Target, an alpha/beta hydrolase from Clostridium butyricum: MRLEDIKLWEKNVPDADLISTIEDLNNEGLPTLTPYLLKGEKPRTAIIVCPGGSFQFRASIEGEPIAKWLNQIGINAFVLNYRVAPFTPFTSTKDAVRAVRYIRYHALKFNIDPERIGMIGFSAGGYLTAFVGTRFDNGIIEPDSRNAQIMSMF

Starting minibinder: MSREDRELVKILKELRPFAKETGSEVDFFYYDGDRIYLVKITKDGELFLENPSGEVVLQLVEKEQ

The predicted pose of the binder on its target:
């Protein structure tokens, strides 16, 4: 079920002052998350969806349709409305990091499992996804039988 | 095979054709409470499993008919 957008920062949005002299119609009220939460008794996996758009826009076909597909397979989703131009991708990256921290911190409120978190990104959103993933400690450096088993299912 | 592994496979099976149909490269990470899986899917449907350093540890290419 789609819910009201959530502001990732209530006050003192990082980098907001970097464009204070430029009219910005692209990022009003951002960054936000659009929640697509499942109902039920047990906490479920949550995945943040990062649309593409070359850091100039956020492609709508890579947002809500992906989130609704995740709901169909039993996964909670959040579409990340990260800031784009005139902000640089550094600002977009801060938004993505905040999003993961936000939903993990509020996991009980959202009825999500804080130990089952992911992110899917398309094009520019993929850059954000890779950045967050490489900073997410617990990495497995070497292939093992578990990795091979997962891949063999394809 | 764990429940988390089945969930991961289910997601990847749907993302591969999506990447091909839209012509968009897709990146995906998934934390299962123990590991982080980093996955890149090219617009040709090639799938790369990477470690957190971004190094490819496994590759799955689409088989030709």
């Amino acid at each position: 079920m789609r819910l009201e957008d959530i502001k990732l920062w209530e006050k003192n949005v990082p980098d907001a002052d970097l464009i204070s002299t430029i009219e910005d119609l692209n990022n009003e009220g951002l960054p936000t998350l659009t929640p697509y939460l499942l109902k039920g008794e047990k906490p479920r996996t949550a995945i943040i969806v990062c649309p593409g758009g070359s850091f100039q826009f956020r492609a709508s076909i890579e947002g809500e349709p992906i989130a609704k597909w995740l709901n169909q397979i039993g996964i909670n989703a959040f579409v990340l409305n990260y800031r784009v131009a005139p902000f640089t991708p550094f600002t977009s990256t801060k938004d993505a990091v905040r999003a993961v921290r936000y939903i993990r911190y509020h996991a009980l409120k959202f009825n999500i499992d804080p130990e089952r978190i992911g992110m899917i990104g398309f094009s520019a959103g993929g850059y954000l996804t890779a950045f967050v993933g490489t900073r997410f400690d617990n990495g497995i450096i070497e292939p093992d039988s578990r990795n091979a088993q997962i891949m063999s299912m394809f | 095979m764990s429940r988390e592994d089945r969930e991961l496979v289910k997601i990847l099976k749907e993302l591969r054709p999506f990447a091909k149909e839209t012509g968009s490269e897709v990146d995906f990470f998934y934390y299962d409470g123990d590991r982080i899986y980093l996955v890149k899917i090219t617009k040709d449907g090639e799938l790369f499993l990477e470690n957190p350093s971004g190094e490819v540890v496994l590759q799955l290419v689409e088989k030709e008919q």

The binder's first strand pairs with the target strand running from Ile117 to Phe122, and its helix lies against target Ile66, Trp69 and Ile75. All structures and binding effects here are predicted by a model, and experiments might disagree. Each trial mutates the binder and is compared with the reference, the best design so far.

What happens with F29L, Y31L and L38N? On the first strand, Phe29 lies against target Met119, Val132 and Phe136, and Tyr31 against Glu115 and Phe136; second-strand Leu38 meets target Gly133. The set is predicted to be very harmful. Strand pairing survives, but Leu29 reaches less of the target and Asn38 only grazes Gly133, suggesting thinner nonpolar packing.

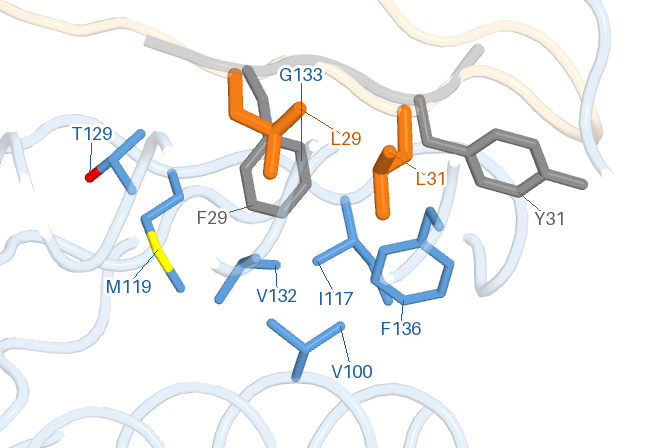
F29L and Y31L near target Met119, Val132 and Phe136, with old side chains gray, new ones orange and target residues blue. Only one of the repeated predictions is pictured each time, with dashes for its possible hydrogen bonds; a bond that most other predictions lack is treated as absent in the text.

How do L12I and R35K fare? Neither Leu12 in the helix nor Arg35 in a loop holds a lasting target contact. The pair is predicted to be harmless, with no gain. Both replacements stay clear of the target and keep their chemical character.

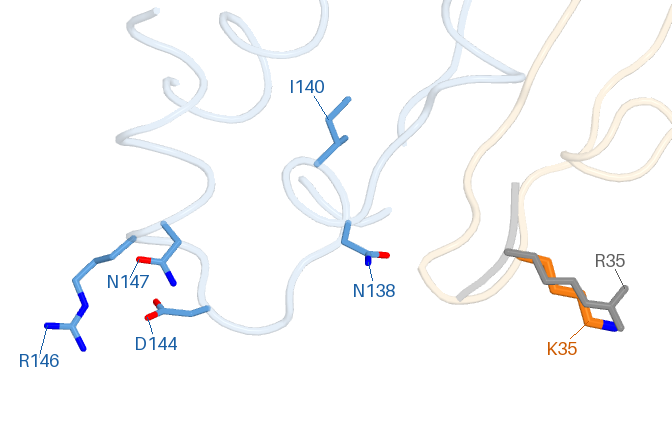
R35K near target Asp144 and Arg146.

What if L12I comes with D27T? First-strand Asp27 pairs with the backbone of target Gly121 and touches Gly126 and Thr129. This is predicted to be harmful. Thr27 keeps those contacts and adds target Ala130, Ile12 reaches target Phe154, and binder Leu38 leaves target Gly133. Since L12I was tolerated before, D27T is the likelier cause, though the contacts give no clear reason.

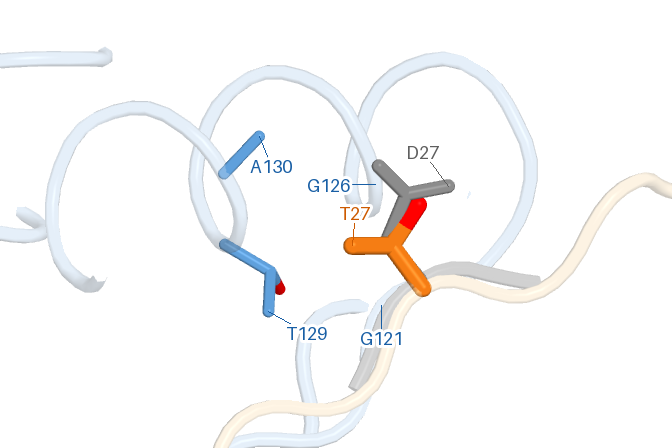
D27T near target Gly121, Thr129 and Ala130.

What do E7T, V26S and Q59M do? Glu7 in the helix hydrogen-bonds to target Thr45, first-strand Val26 rests on target Phe122, and Gln59 lies off the interface. The prediction is very harmful, and the model cannot place the binder reliably. Shortening Glu7 or putting polar serine against an aromatic ring could each contribute.

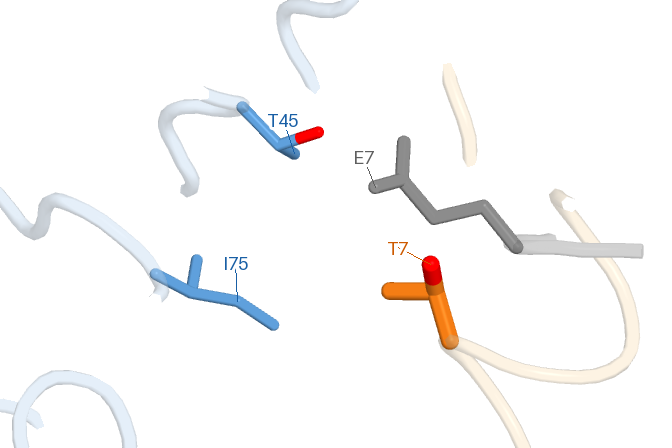
E7T near target Thr45 and Ile75.

What about F28Y with Y31F? Phe28 sits against target Ile47 and Ile120, and Tyr31 against target Glu115 and Phe136. The exchange is predicted to be very harmful, leaving the binding geometry uncertain. It may bury one hydroxyl among isoleucines while removing another beside a glutamate.

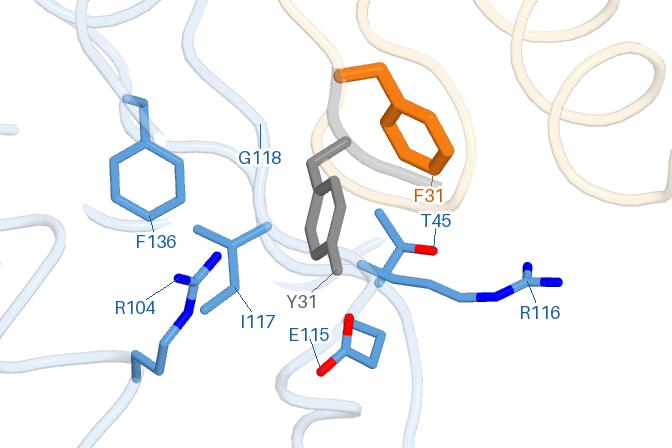
Y31F near target Glu115 and Phe136.

How does the binder respond to L12R, E25D and F29R? Leu12 is free of the target, loop residue Glu25 bonds to the backbone of target Ser123, and Phe29 covers the patch around target Val132. No dependable complex emerges, and the set is predicted to be very harmful. A charge on that nonpolar patch is one plausible cause.

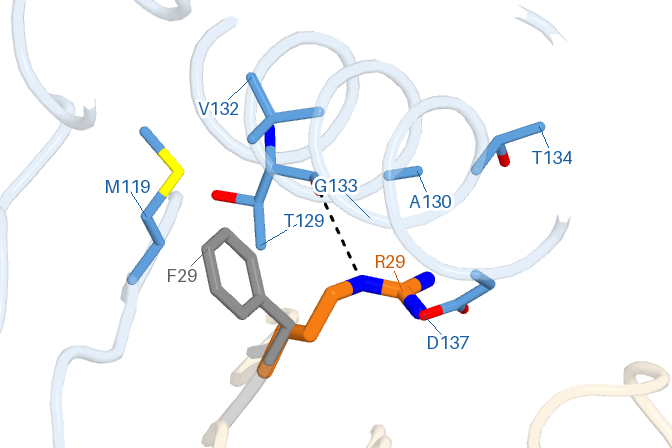
F29R near target Met119, Val132 and Gly133.

What follows from V9L, Y37D and V57I? Second-strand Tyr37 brushes target Ile150, while Val9 in the helix and Val57 in the fourth strand have no regular partner on the target. These are predicted to be very harmful. None of the new residues engages the target, and binder Glu7 and Leu38 lose packing. Aspartate, a poor strand former, may unsettle the binder's sheet.

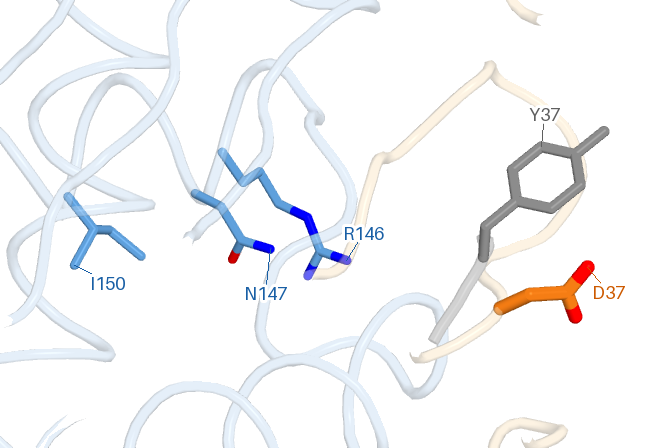
Y37D near target Arg146, Asn147 and Ile150.

What of L12Y and F18R, both in the helix? Leu12 stays off the target, and Phe18 leans on target Ile66. The predicted effect is very harmful, even though Tyr12 gains target Met151 and Phe154. Arg18 still meets Ile66, but a charged side chain probably suits it less well. Binder Ser24 also loses its hydrogen bond to target Glu62.

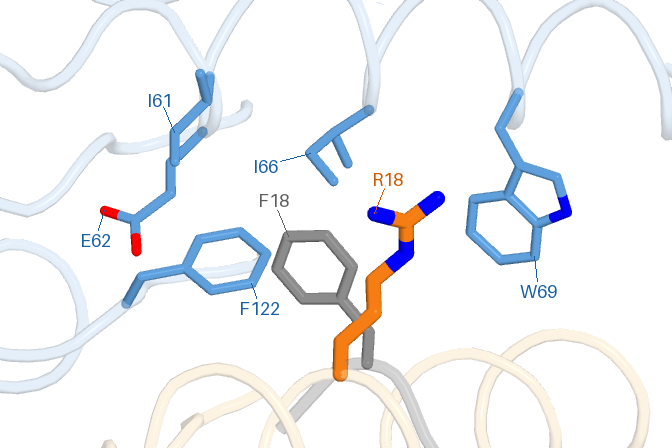
F18R near target Glu62, Ile66 and Trp69.

Where do L15Y, F18H and I36P lead? Leu15 in the helix contacts target Trp69 and Ile120, Phe18 contacts target Ile66, and second-strand Ile36 contacts target Phe136. They are predicted to be very harmful, with no trustworthy placement. Polar groups enter a greasy surface and proline may distort the strand, so the blame cannot be divided.

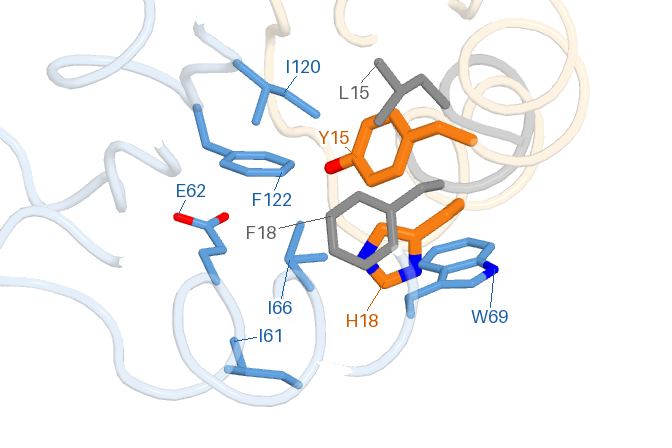
L15Y and F18H near target Ile66, Trp69 and Ile120.

What changes with E14D and R35L? Glu14 in the helix lies against target Trp69, and Arg35 has no firm contact. The pair is predicted to be harmful. Asp14 adds a hydrogen bond to Trp69 and Leu35 skims target Ile140, so the contacts do not explain the decline. Aspartate's weaker helix preference might play a part.

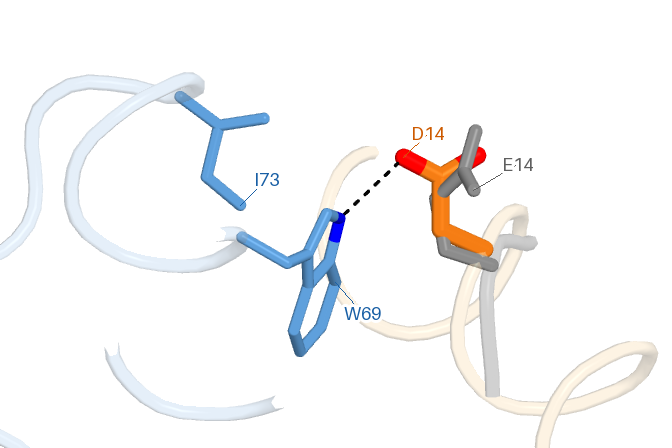
E14D near target Trp69 and Ile73.

What comes of E25K, F29P and L49V? Glu25 and Phe29 form backbone bonds with target Ser123 and Met119 respectively, while third-strand Leu49 is outside the interface. This set is predicted to be very harmful, and its position on the target is unresolved. Proline lacks the backbone NH used in strand pairing, making it a natural suspect.

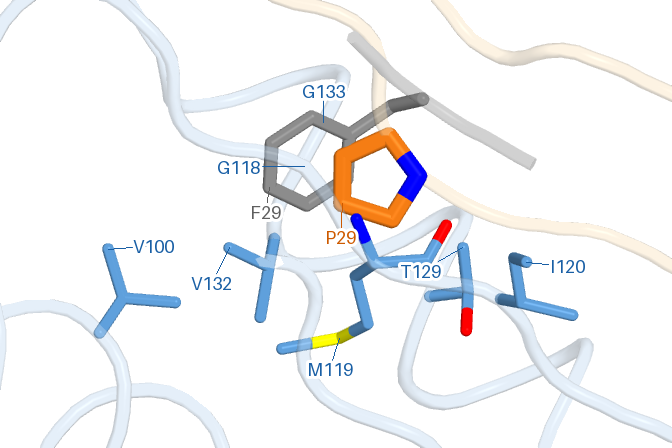
F29P, laid onto the earlier design's pose, near target Met119 and Val132.

How about F29S and G33E? Phe29 covers the target's Val132 patch, and loop residue Gly33 bonds to the backbone of target Glu115. The pair is predicted to be very harmful, yielding no reliable arrangement. Serine could leave the patch bare, and glutamate could strain the turn or repel Glu115.

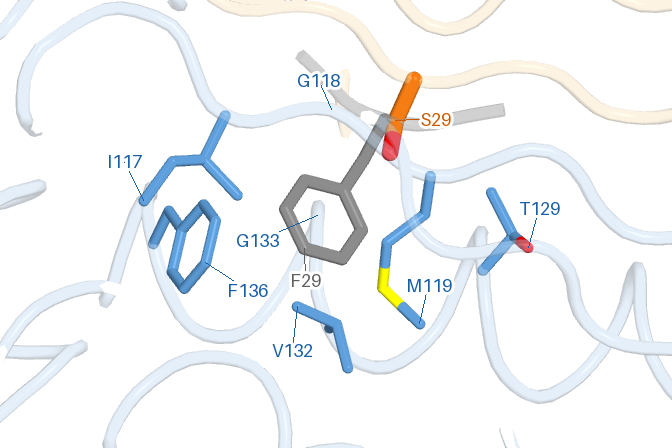
F29S near target Met119, Val132 and Phe136.

What is the effect of Y30V and L58V? Tyr30 lightly touches target Thr45 and Arg116 to Gly118, and fourth-strand Leu58 makes no lasting contact. They are predicted to be very harmful, and the model settles on no convincing complex. Such sparse contacts explain little; the larger side chains may support the binder's fold.

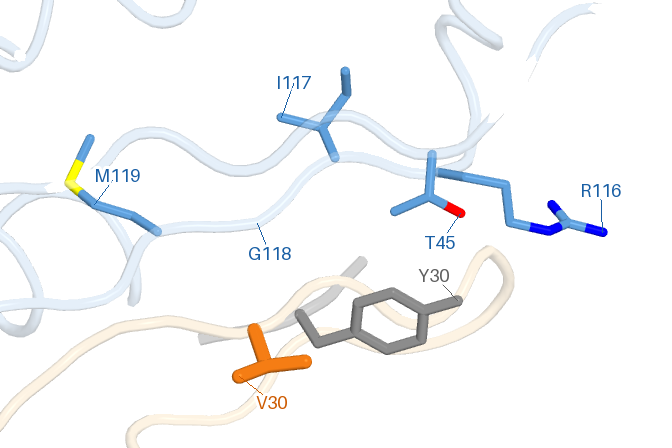
Y30V, laid onto the earlier design's pose, near target Thr45 and Arg116.

What about F29H, Y31R and V57L? Phe29 and Tyr31 both meet target Phe136, and Val57 is away from the target. The outcome is predicted to be very harmful. His29 hydrogen-bonds to target Asp137, Arg31 forms a salt bridge with it but nears target Arg104, and Leu57 reaches target Ile141. The new polar bonds apparently fail to repay the lost packing on Val132 and Phe136.

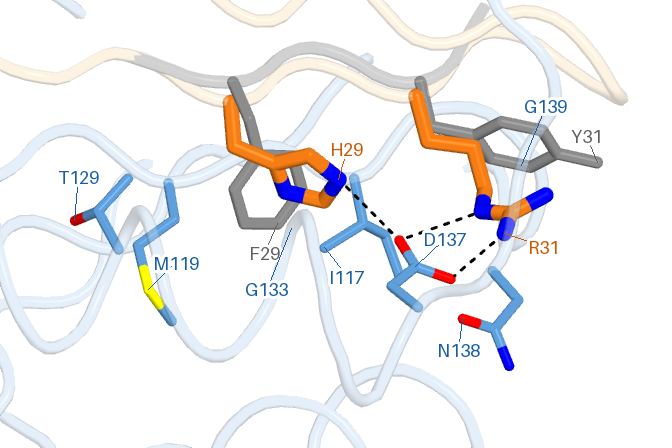
F29H and Y31R near target Gly133 and Asp137.

How do T22R and V26I compare? Thr22, at the helix's end, holds no target contact, and Val26 rests on target Phe122. Together they are predicted to be helpful, and both enter the reference. Arg22 forms a salt bridge with target Glu62, which binder Ser24 releases, and Ile26 offers Phe122 a larger nonpolar group. Either could account for the gain.

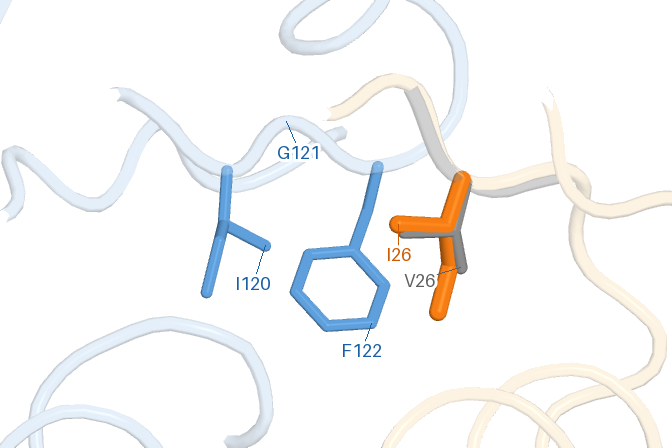
V26I near target Ile120 and Phe122.

What do F29L and E50L do to this reference? Phe29 still covers the target's Val132 patch, and third-strand Glu50 grazes target Ile141. The pair is predicted to be harmless but no better, so neither is kept. Leu29 retains the backbone bond and touches target Met119, Val132 and Gly133, while Leu50 stays clear. A smaller hydrophobic residue seems sufficient at 29.

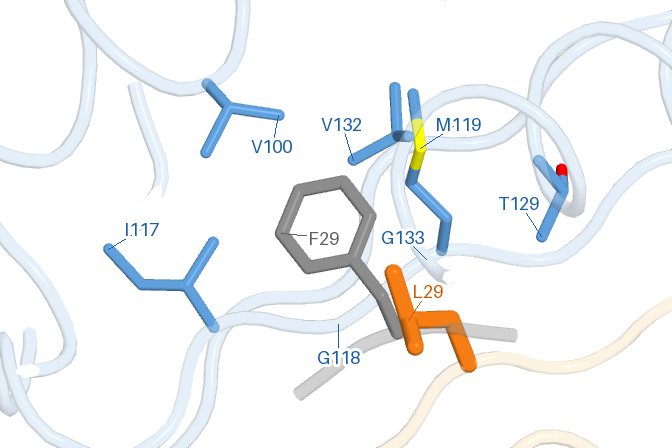
F29L near target Met119, Val132 and Gly133.

What happens with L12I, Y31L and I36V? In this reference, Leu12 touches target Phe154, Tyr31 hydrogen-bonds to target Glu115, and Ile36 meets target Phe136 and Gly139. The set is predicted to be harmful. Most contacts persist, but leucine cannot make the side-chain bond to Glu115, which may contribute.

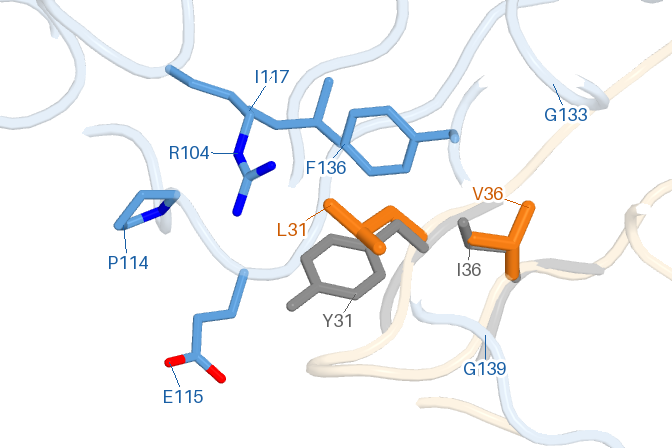
Y31L and I36V near target Glu115, Phe136 and Gly139.

And F29L with Y31L? Phe29 lies on the target's Val132 patch, beside Tyr31 and its bond to target Glu115. This pair is predicted to be harmful. Leu29 sits as it did when tolerated with E50L, while Leu31 lies on target Ile117 and Phe136 and gives up Glu115. That points toward losing the tyrosine as the cost.

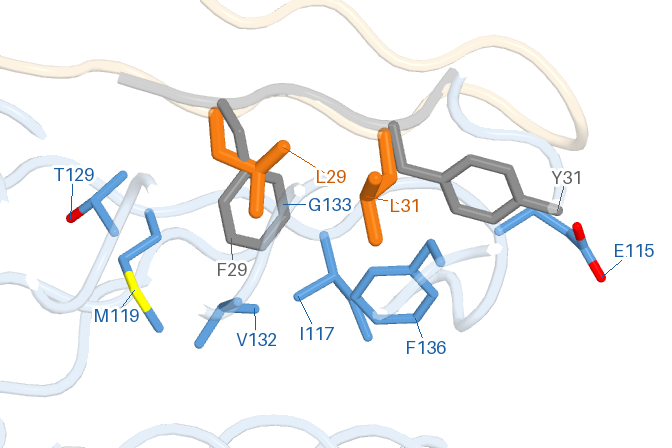
F29L and Y31L near target Glu115, Met119 and Phe136.

What results from E14K, F29L and E50L? Glu14 now hydrogen-bonds to target Trp69, Phe29 covers the Val132 patch, and Glu50 brushes target Ile141. The set is predicted to be helpful, and all three are kept. Lys14 lies against Trp69 without the hydrogen bond, Leu29 and Leu50 change little from their earlier trial, and binder Ile11 gains target Trp69 and Leu70. Because F29L with E50L was neutral, E14K makes the difference in this background, perhaps because a long, positive side chain suits the tryptophan ring.

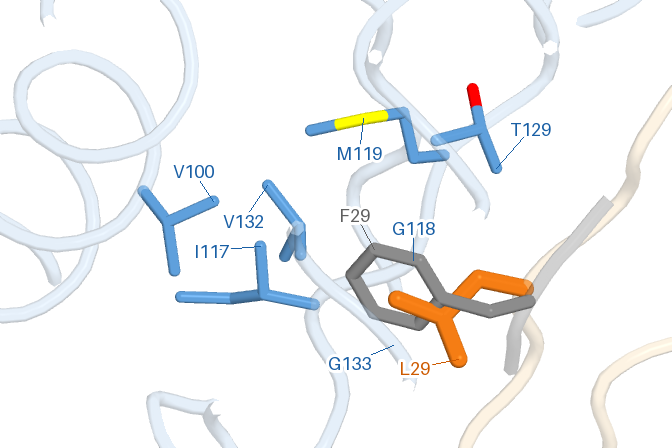
F29L near target Met119, Val132 and Gly133.

The best design carries E14K, T22R, V26I, F29L and E50L, and is predicted to improve on the start with a confidently modelled interface: MSREDRELVKILKKLRPFAKERGSEIDFLYYDGDRIYLVKITKDGELFLLNPSGEVVLQLVEKEQ

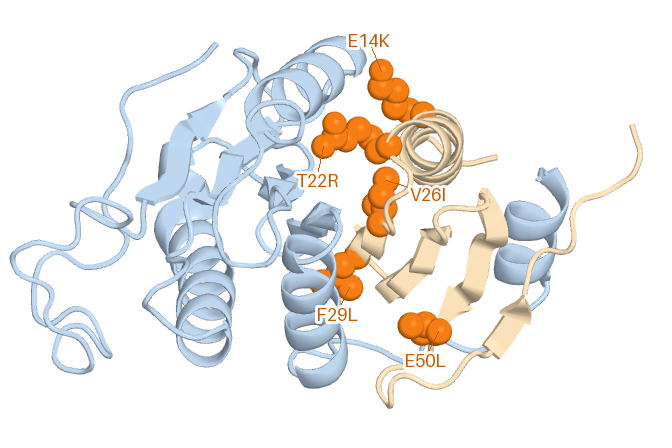
The final complex, target pale blue and binder pale orange, with side chains changed from the start as orange spheres.

For this target, the predictions favor a binder whose residues 25 to 29 pair by their backbone with the target from Met119 to Ser123. The favored side chains along that strand are aspartate at 27 and hydrophobic ones at 26, 28 and 29, facing target Phe122, Ile120 and Val132 respectively. Leucine or phenylalanine serves at 29, and tyrosine is preferred at 31, beside target Glu115. In the helix, they favor nonpolar residues at 11, 15 and 18, lysine at 14 against target Trp69, and arginine at 22, tested only alongside Ile26, by target Glu62.

The predictions disfavor sets of mutations that put polar or charged groups on the nonpolar patches, place proline in a strand, or shrink Tyr30 or Tyr37. Most of these changes came in company, so their individual costs remain uncertain.